User: A tyrosine, the only aromatic residue of its site, sits on a strand beside a helix in a BON domain-containing protein from Betaproteobacteria. How does this minibinder meet that surface?

Target: MKKTSLILLCSVFLFTACSTTPGQEAKAPSDPKLTGVALAAAVKGSLDNDLALQKFNLKVKAKDADVTIEGAVDEGEQIALAGMIAEKVKGVRYVDNKIDAKN

Starting binder: LEKEVKEFMSLIMEKLKKTRDREKRRLIYMRFMIYMEARKQGKSDEEIREIIESSMEEIIYQMNN

Structure prediction before any mutation:
């Protein structure tokens, strides 16, 4: 019989030591009604996470739950993609897509 | 195919500007997503053209009803 119980004890404390992040002080908003600057930041984050769109550095503005996207992209598909991503963000009521395509 | 893609994007943008109806906007974006997935999977130009044509027909029909 091997003494495998000692190994399990060592692995338990890993959950407590590795889970604390300094960023937890900036608590995630618990308010499901994001508006204005917070909503614009959420939409901007979603656009910057998209590998096809991050290079365009699109600008996002929001007033209440209405979001406006501005900037320039290469093709019309990229305009539609940006609008779709923005509209999926929780709290967005309407997207006013003012992006222009160079091509 | 590039001509059909430009027509599709133009239709999508036009119809999205004309409605705030959540269901119609969701339909339009669903059709765009189907197109994008087909492109990502490397579907043939003919298959993509068929997706565009059927999607444009569905969008026009739903916007009128």

Model: Binder R20 and R25 rest against that tyrosine, target Y94, and R25 forms a salt bridge with target E87. Binder M9, M13, Y29 and F32 cover the target helix, while V5, Y35 and R39 gather around its E77. All structures and binding effects here are computed, and only experiments could confirm them.

User: What do V5->R and R20->L do in the first round?

Model: The variant ranks far lower, with no reliable placement on the target. V5, in helix 1, originally touches target E77, and R20, in the following loop, lies against target Y94. Arginine might seem suited to a glutamate neighbour, but its effect cannot be separated from losing the loop's charge. The start remains the working design.

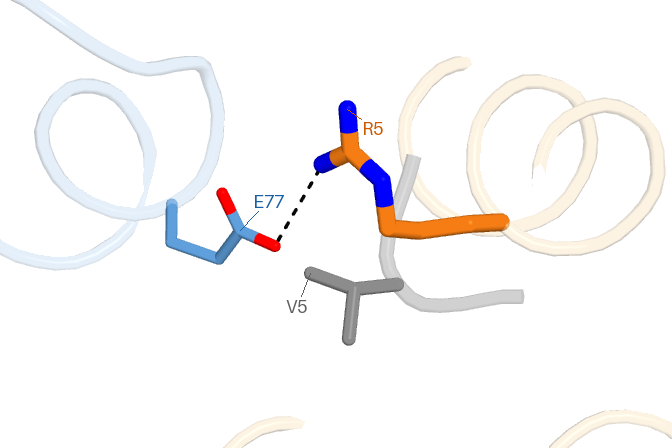
V5->R near target E77, with the old side chain gray, the new one orange and target residues blue. These views use one predicted model apiece and draw its polar contacts as dashes; some don't hold up in repeat predictions, and the text doesn't count them.

User: What about M9->E, K17->P, T19->S and Y35->V?

Model: They bring a large predicted loss and no dependable pose. Binder M9 contacts target G76 and E77, so glutamate there may be repelled, and valine cannot keep Y35's hydrogen bond to E77. Binder K17 and T19 only graze target Y94, though proline could disturb helix 1.

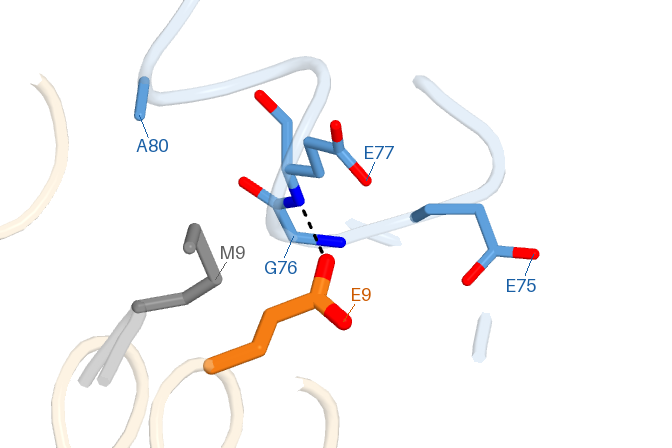
M9->E beside target E75, G76, E77 and A80.

User: And I12->L with M36->A?

Model: This pair ranks lower. Binder I12 in helix 1 brushes target A80, and M36 in helix 2 brushes target E77. Neither replacement keeps a steady contact, so even peripheral packing may count.

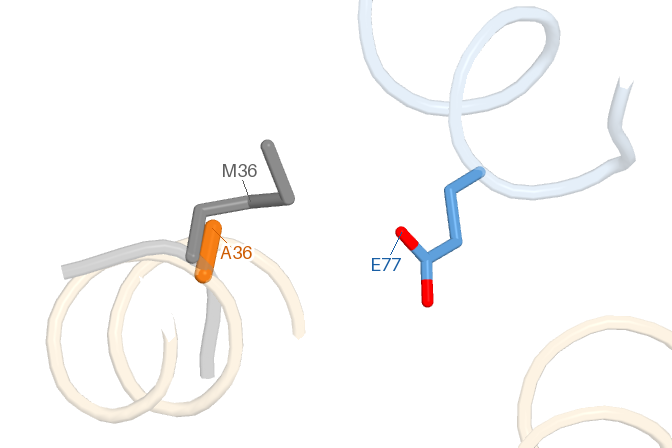
M36->A near target E77.

User: How do M9->I and R39->N fare?

Model: They give a predicted gain and enter the working design. Binder I9 covers target G76 and E77 as methionine does, while N39 gives up the salt bridge to E77. The less flexible isoleucine may suit the shallow surface over a glycine, but the contacts do not explain the gain, and neither mutation is tested alone.

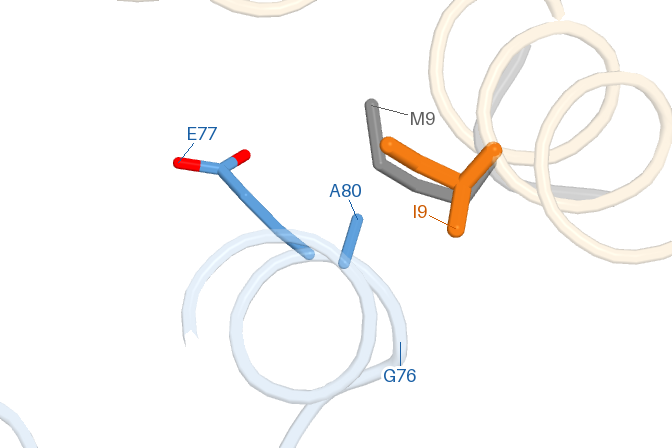
M9->I with target G76, E77 and A80.

User: What happens with K15->F, M30->L, F32->Y and M56->K?

Model: The set is predicted to be very damaging, leaving the binder's placement uncertain. Of these positions, only F32 in helix 2 steadily touches the target, nestling among E77, A80, L81 and M84. An added hydroxyl could be costly on that largely nonpolar patch, although the other mutations might affect the binder's fold.

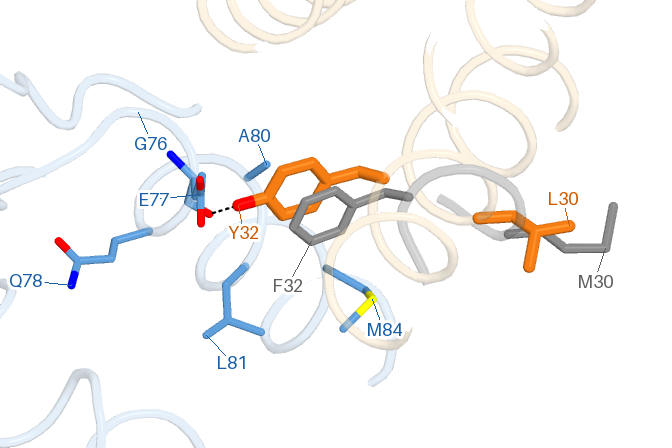
F32->Y and M30->L, with target residues including E77, A80, L81 and M84.

User: What comes of M13->L and R22->K?

Model: The design ranks higher, and both mutations carry forward. In helix 1, L13 keeps contact with target I79 and A80 but lets go of N97. In helix 2, where R22 only skims target R93, K22 forms a salt bridge to target E87 and a hydrogen bond to the V92 backbone. Binder Y29 also gains a hydrogen bond to the target G83 backbone. Either the polar links or leucine's fit could be responsible.

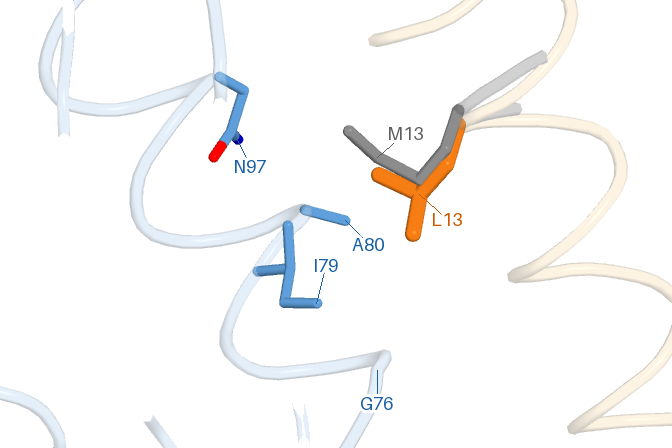
M13->L among target G76, I79, A80 and N97.

User: How does a round with E14->L and Y35->W go?

Model: It ranks far lower. Binder position 14 makes no steady target contact either way, and W35 loses tyrosine's hydrogen bond to target E77 without replacing it. The binder shifts: I9 trades target E77 for I79, L13 trades target A80 for N97, and R20 loses a salt bridge to target D66. That displacement may account for the loss.

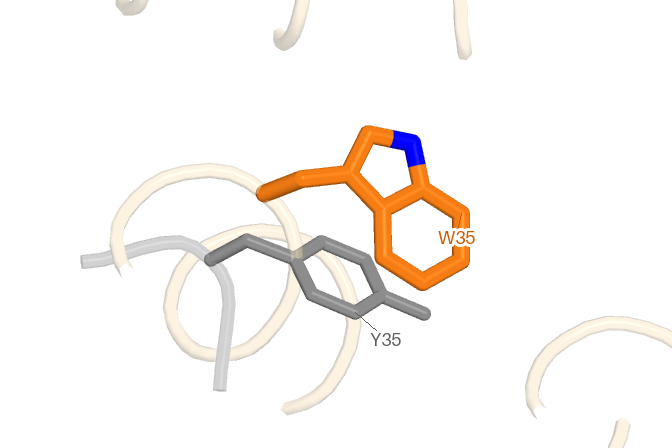
Y35->W, with the old binder laid onto the new pose and no target residue near enough to draw.

User: And Q41->E with I60->R?

Model: A large predicted loss follows. These binder positions, in helices 2 and 3, have no lasting target contact before or after. Yet the pose moves, separating binder I9, L13 and K22 from their packing or salt-bridge partners, target E77, A80 and E87, though K22 finds the E87 backbone. The new charges may act indirectly through the binder's own structure.

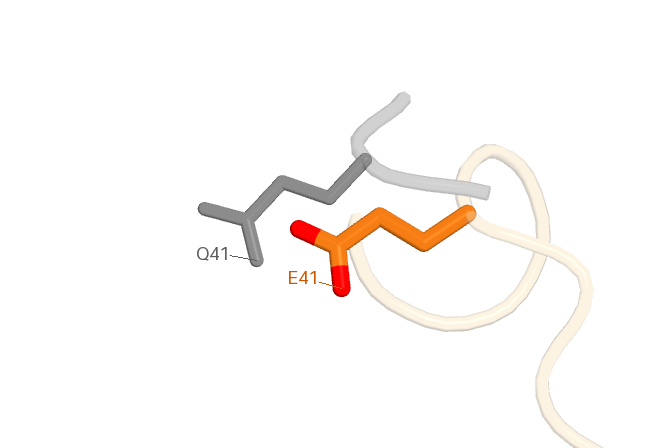
Q41->E, with the old binder superposed on the new pose and no target residue in drawing range.

User: What do L16->E and F32->L do?

Model: Together they are predicted to be strongly damaging. Binder L32 still reaches target A80 and M84 but loses E77 and L81, suggesting that leucine covers too little of the patch. Binder M36 picks up L81, while Y29 loses its backbone hydrogen bond. Position 16 stays in faint contact with target Y94, and its new charge may also contribute.

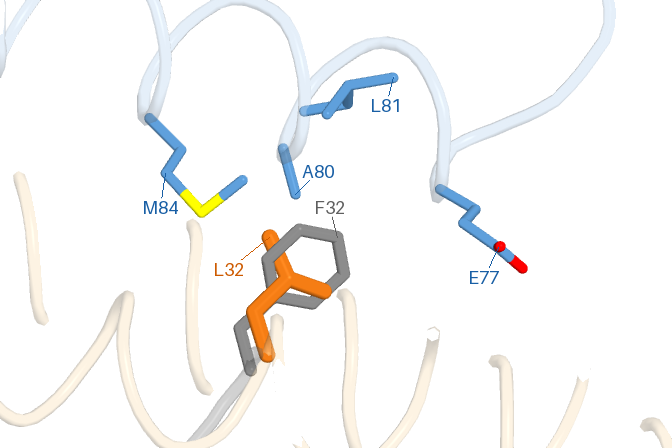
F32->L against target E77, A80, L81 and M84.

User: What about E2->N, K15->F, Y35->W and N39->R?

Model: This combination is predicted to be advantageous and becomes the working design. Binder R39 restores the salt bridge to target E77, and W35 lies against that glutamate in place of tyrosine's hydrogen bond. N2 and F15, like their predecessors, stay off the interface. Binder Y29's hydrogen bond to target G83 and M36's contact with E77 drop out. The restored charge pair is a plausible cause, though not isolated, and tryptophan's earlier showing evidently does not rule it out.

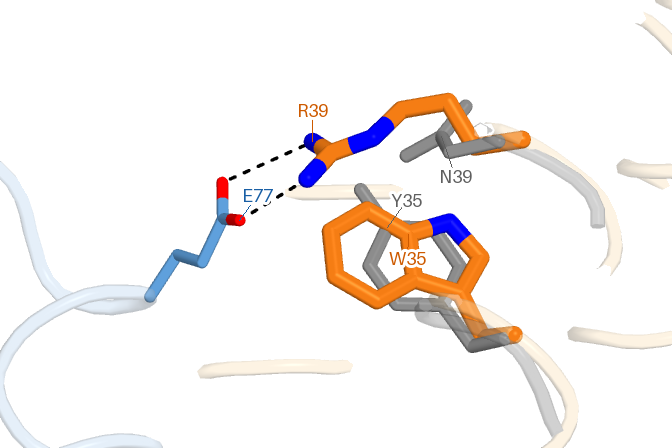
Y35->W and N39->R beside target E77.

User: How do L13->M and R20->L compare?

Model: They rank far lower, and no trustworthy pose emerges. Binder L13 fits against target G76, I79 and A80, while R20 pairs with target D66 and leans on Y94, despite the nearby positive R93. Methionine at 13 is compatible with the starting interface, so suspicion falls more on L20, which cannot form a salt bridge.

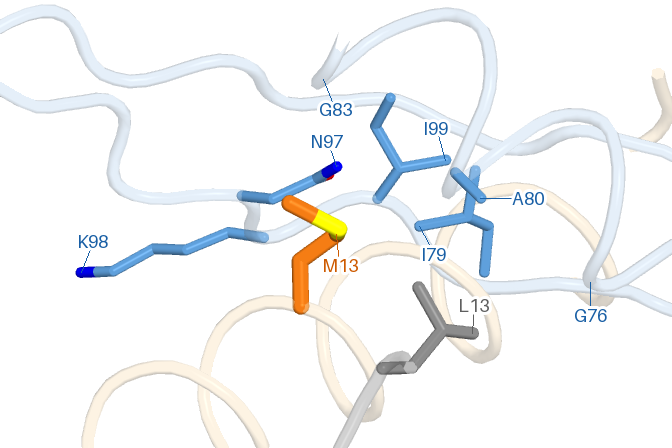
L13->M laid onto the earlier pose, with target residues including G76, I79, A80 and N97.

User: And R25->Y with M33->F?

Model: The predicted loss is large, with no settled binding mode. Binder R25, in helix 2, pairs with target E87, lies along Y94 and hydrogen-bonds to the V95 backbone. Tyrosine lacks the charge for that combination. Phenylalanine at 33 may also fit target M84 less readily than flexible methionine.

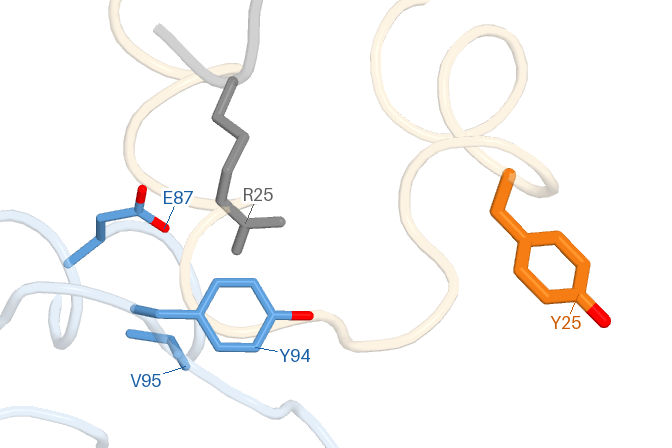
R25->Y laid onto the earlier pose near target E87, Y94 and V95.

User: What happens with R20->K and R25->L?

Model: This variant ranks far lower and cannot be placed with confidence. Lysine at 20 could in principle still pair with target D66, but leucine at 25 offers nothing polar to target E87 or the V95 backbone. That makes R25->L the likelier cause, without clearing lysine.

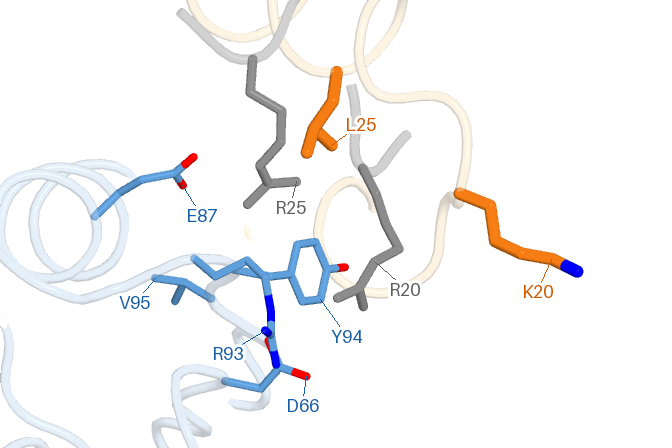
R25->L and R20->K on the earlier pose, with target D66, E87, R93, Y94 and V95.

User: What about K17->P, F32->M, W35->D and R39->K?

Model: They are predicted to be severely damaging, and the pose is unresolved. Methionine removes the ring over target A80, L81 and M84, aspartate puts a negative charge beside target E77, and lysine alters E77's salt-bridge partner. Proline may also distort helix 1, so the blame cannot be assigned.

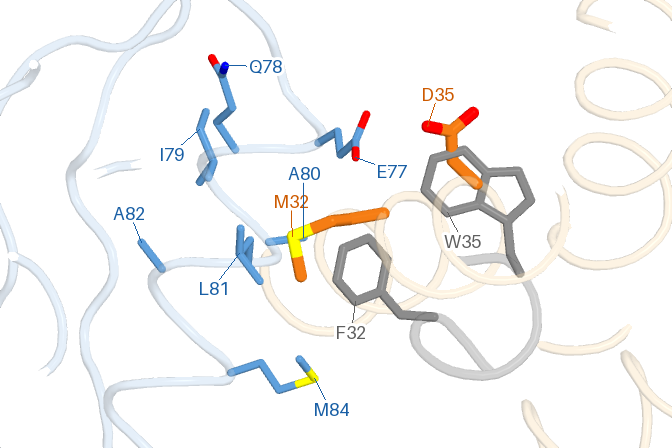
F32->M and W35->D on the earlier pose, with target residues including E77, A80, L81 and M84.

User: How do L13->V and Y29->F fare?

Model: The pair ranks lower. The shorter V13 keeps target I79 but no longer reaches G76 or A80. F29, in helix 2, retains tyrosine's contacts with target G83, M84 and E87. Lost reach at 13 is the more visible explanation, though the missing hydroxyl may matter too.

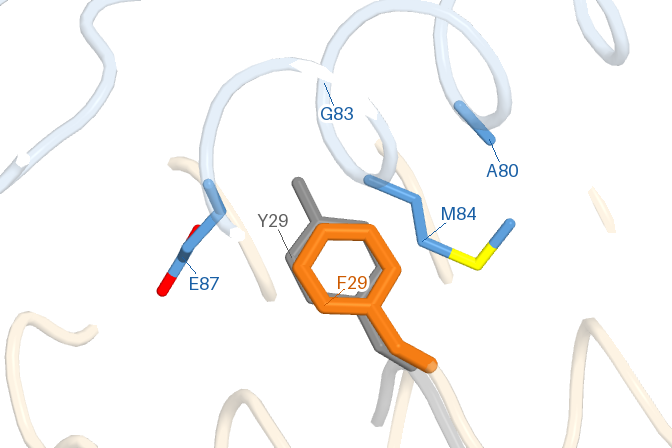
Y29->F with target A80, G83, M84 and E87.

User: And L13->M with R25->F?

Model: That round gives a large predicted loss, without a credible pose. Phenylalanine might lie against target Y94, but it cannot replace arginine's polar links to E87 and V95. Methionine may add a cost by changing the fit over target I79 and A80.

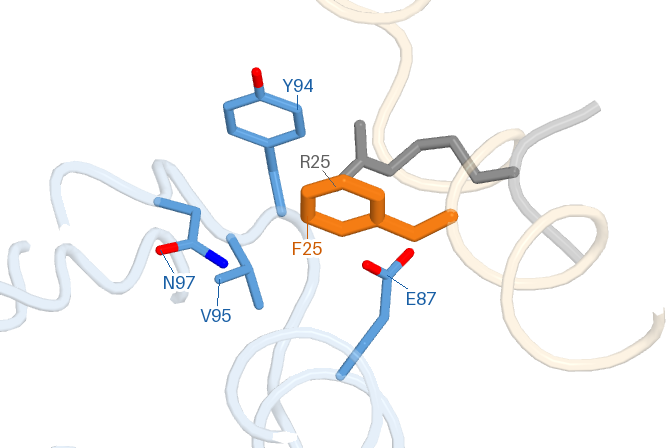
R25->F on the earlier pose near target E87, Y94, V95 and N97.

User: What do I12->L, L13->Y, R20->H and F32->A do?

Model: The design ranks far lower, and its position on the target is uncertain. Tyrosine may crowd target G76, I79 and A80, histidine is a weaker partner for target D66, and alanine strips away the ring covering the helix. Binder I12 only brushes target A80, so its part is unclear.

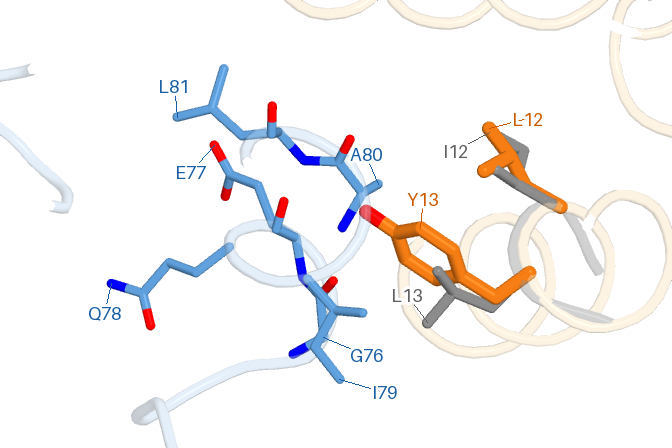
L13->Y and I12->L on the earlier pose, with target G76 through L81.

User: What about L13->K, R25->L, F32->Y and R39->F?

Model: These are predicted to be highly damaging, with no reliable complex. They remove the arginines that pair with target E87 and E77, and bring a charge and a hydroxyl to the nonpolar surface around target A80. Any of them could contribute.

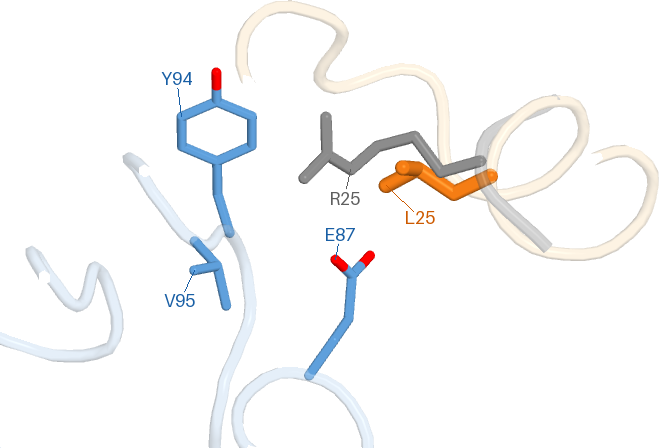
R25->L on the earlier pose beside target E87, Y94 and V95.

User: Which design is best overall?

Model: The working design from round ten, which ranks far higher than the start and has a confidently predicted interface. It carries E2->N, M9->I, M13->L, K15->F, R22->K and Y35->W, with R39 restored.

Final binder: LNKEVKEFISLILEFLKKTRDKEKRRLIYMRFMIWMEARKQGKSDEEIREIIESSMEEIIYQMNN

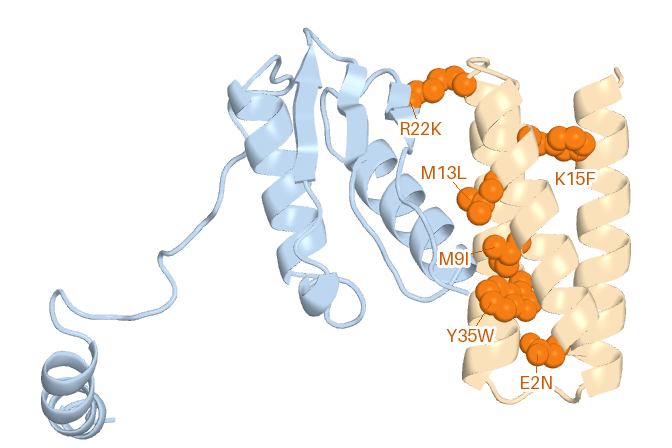
The whole final complex, with the target pale blue, the binder pale orange and side chains that differ from the start as orange spheres.

User: What does this target want from a binder?

Model: The predictions favor nonpolar cover along the target helix: binder I9 over target G76 and E77, L13 over I79 and A80, and F32 across A80, L81 and M84. Binder Y29, M33 and M36 also surround target M84, and W35 rests on E77.

Around that core they favor positive side chains: binder R39 for target E77, K22 and R25 for E87, and R20 for D66, with R20 and R25 also lying against target Y94.

Every variant replacing binder R20, R25 or F32 ranks far lower, though always alongside other mutations. The predictions also argue against acidic residues facing target E77, short, bulky or charged residues at binder position 13, and proline in helix 1. Even new charges away from the interface call for care, since they can accompany a shift of the whole binder.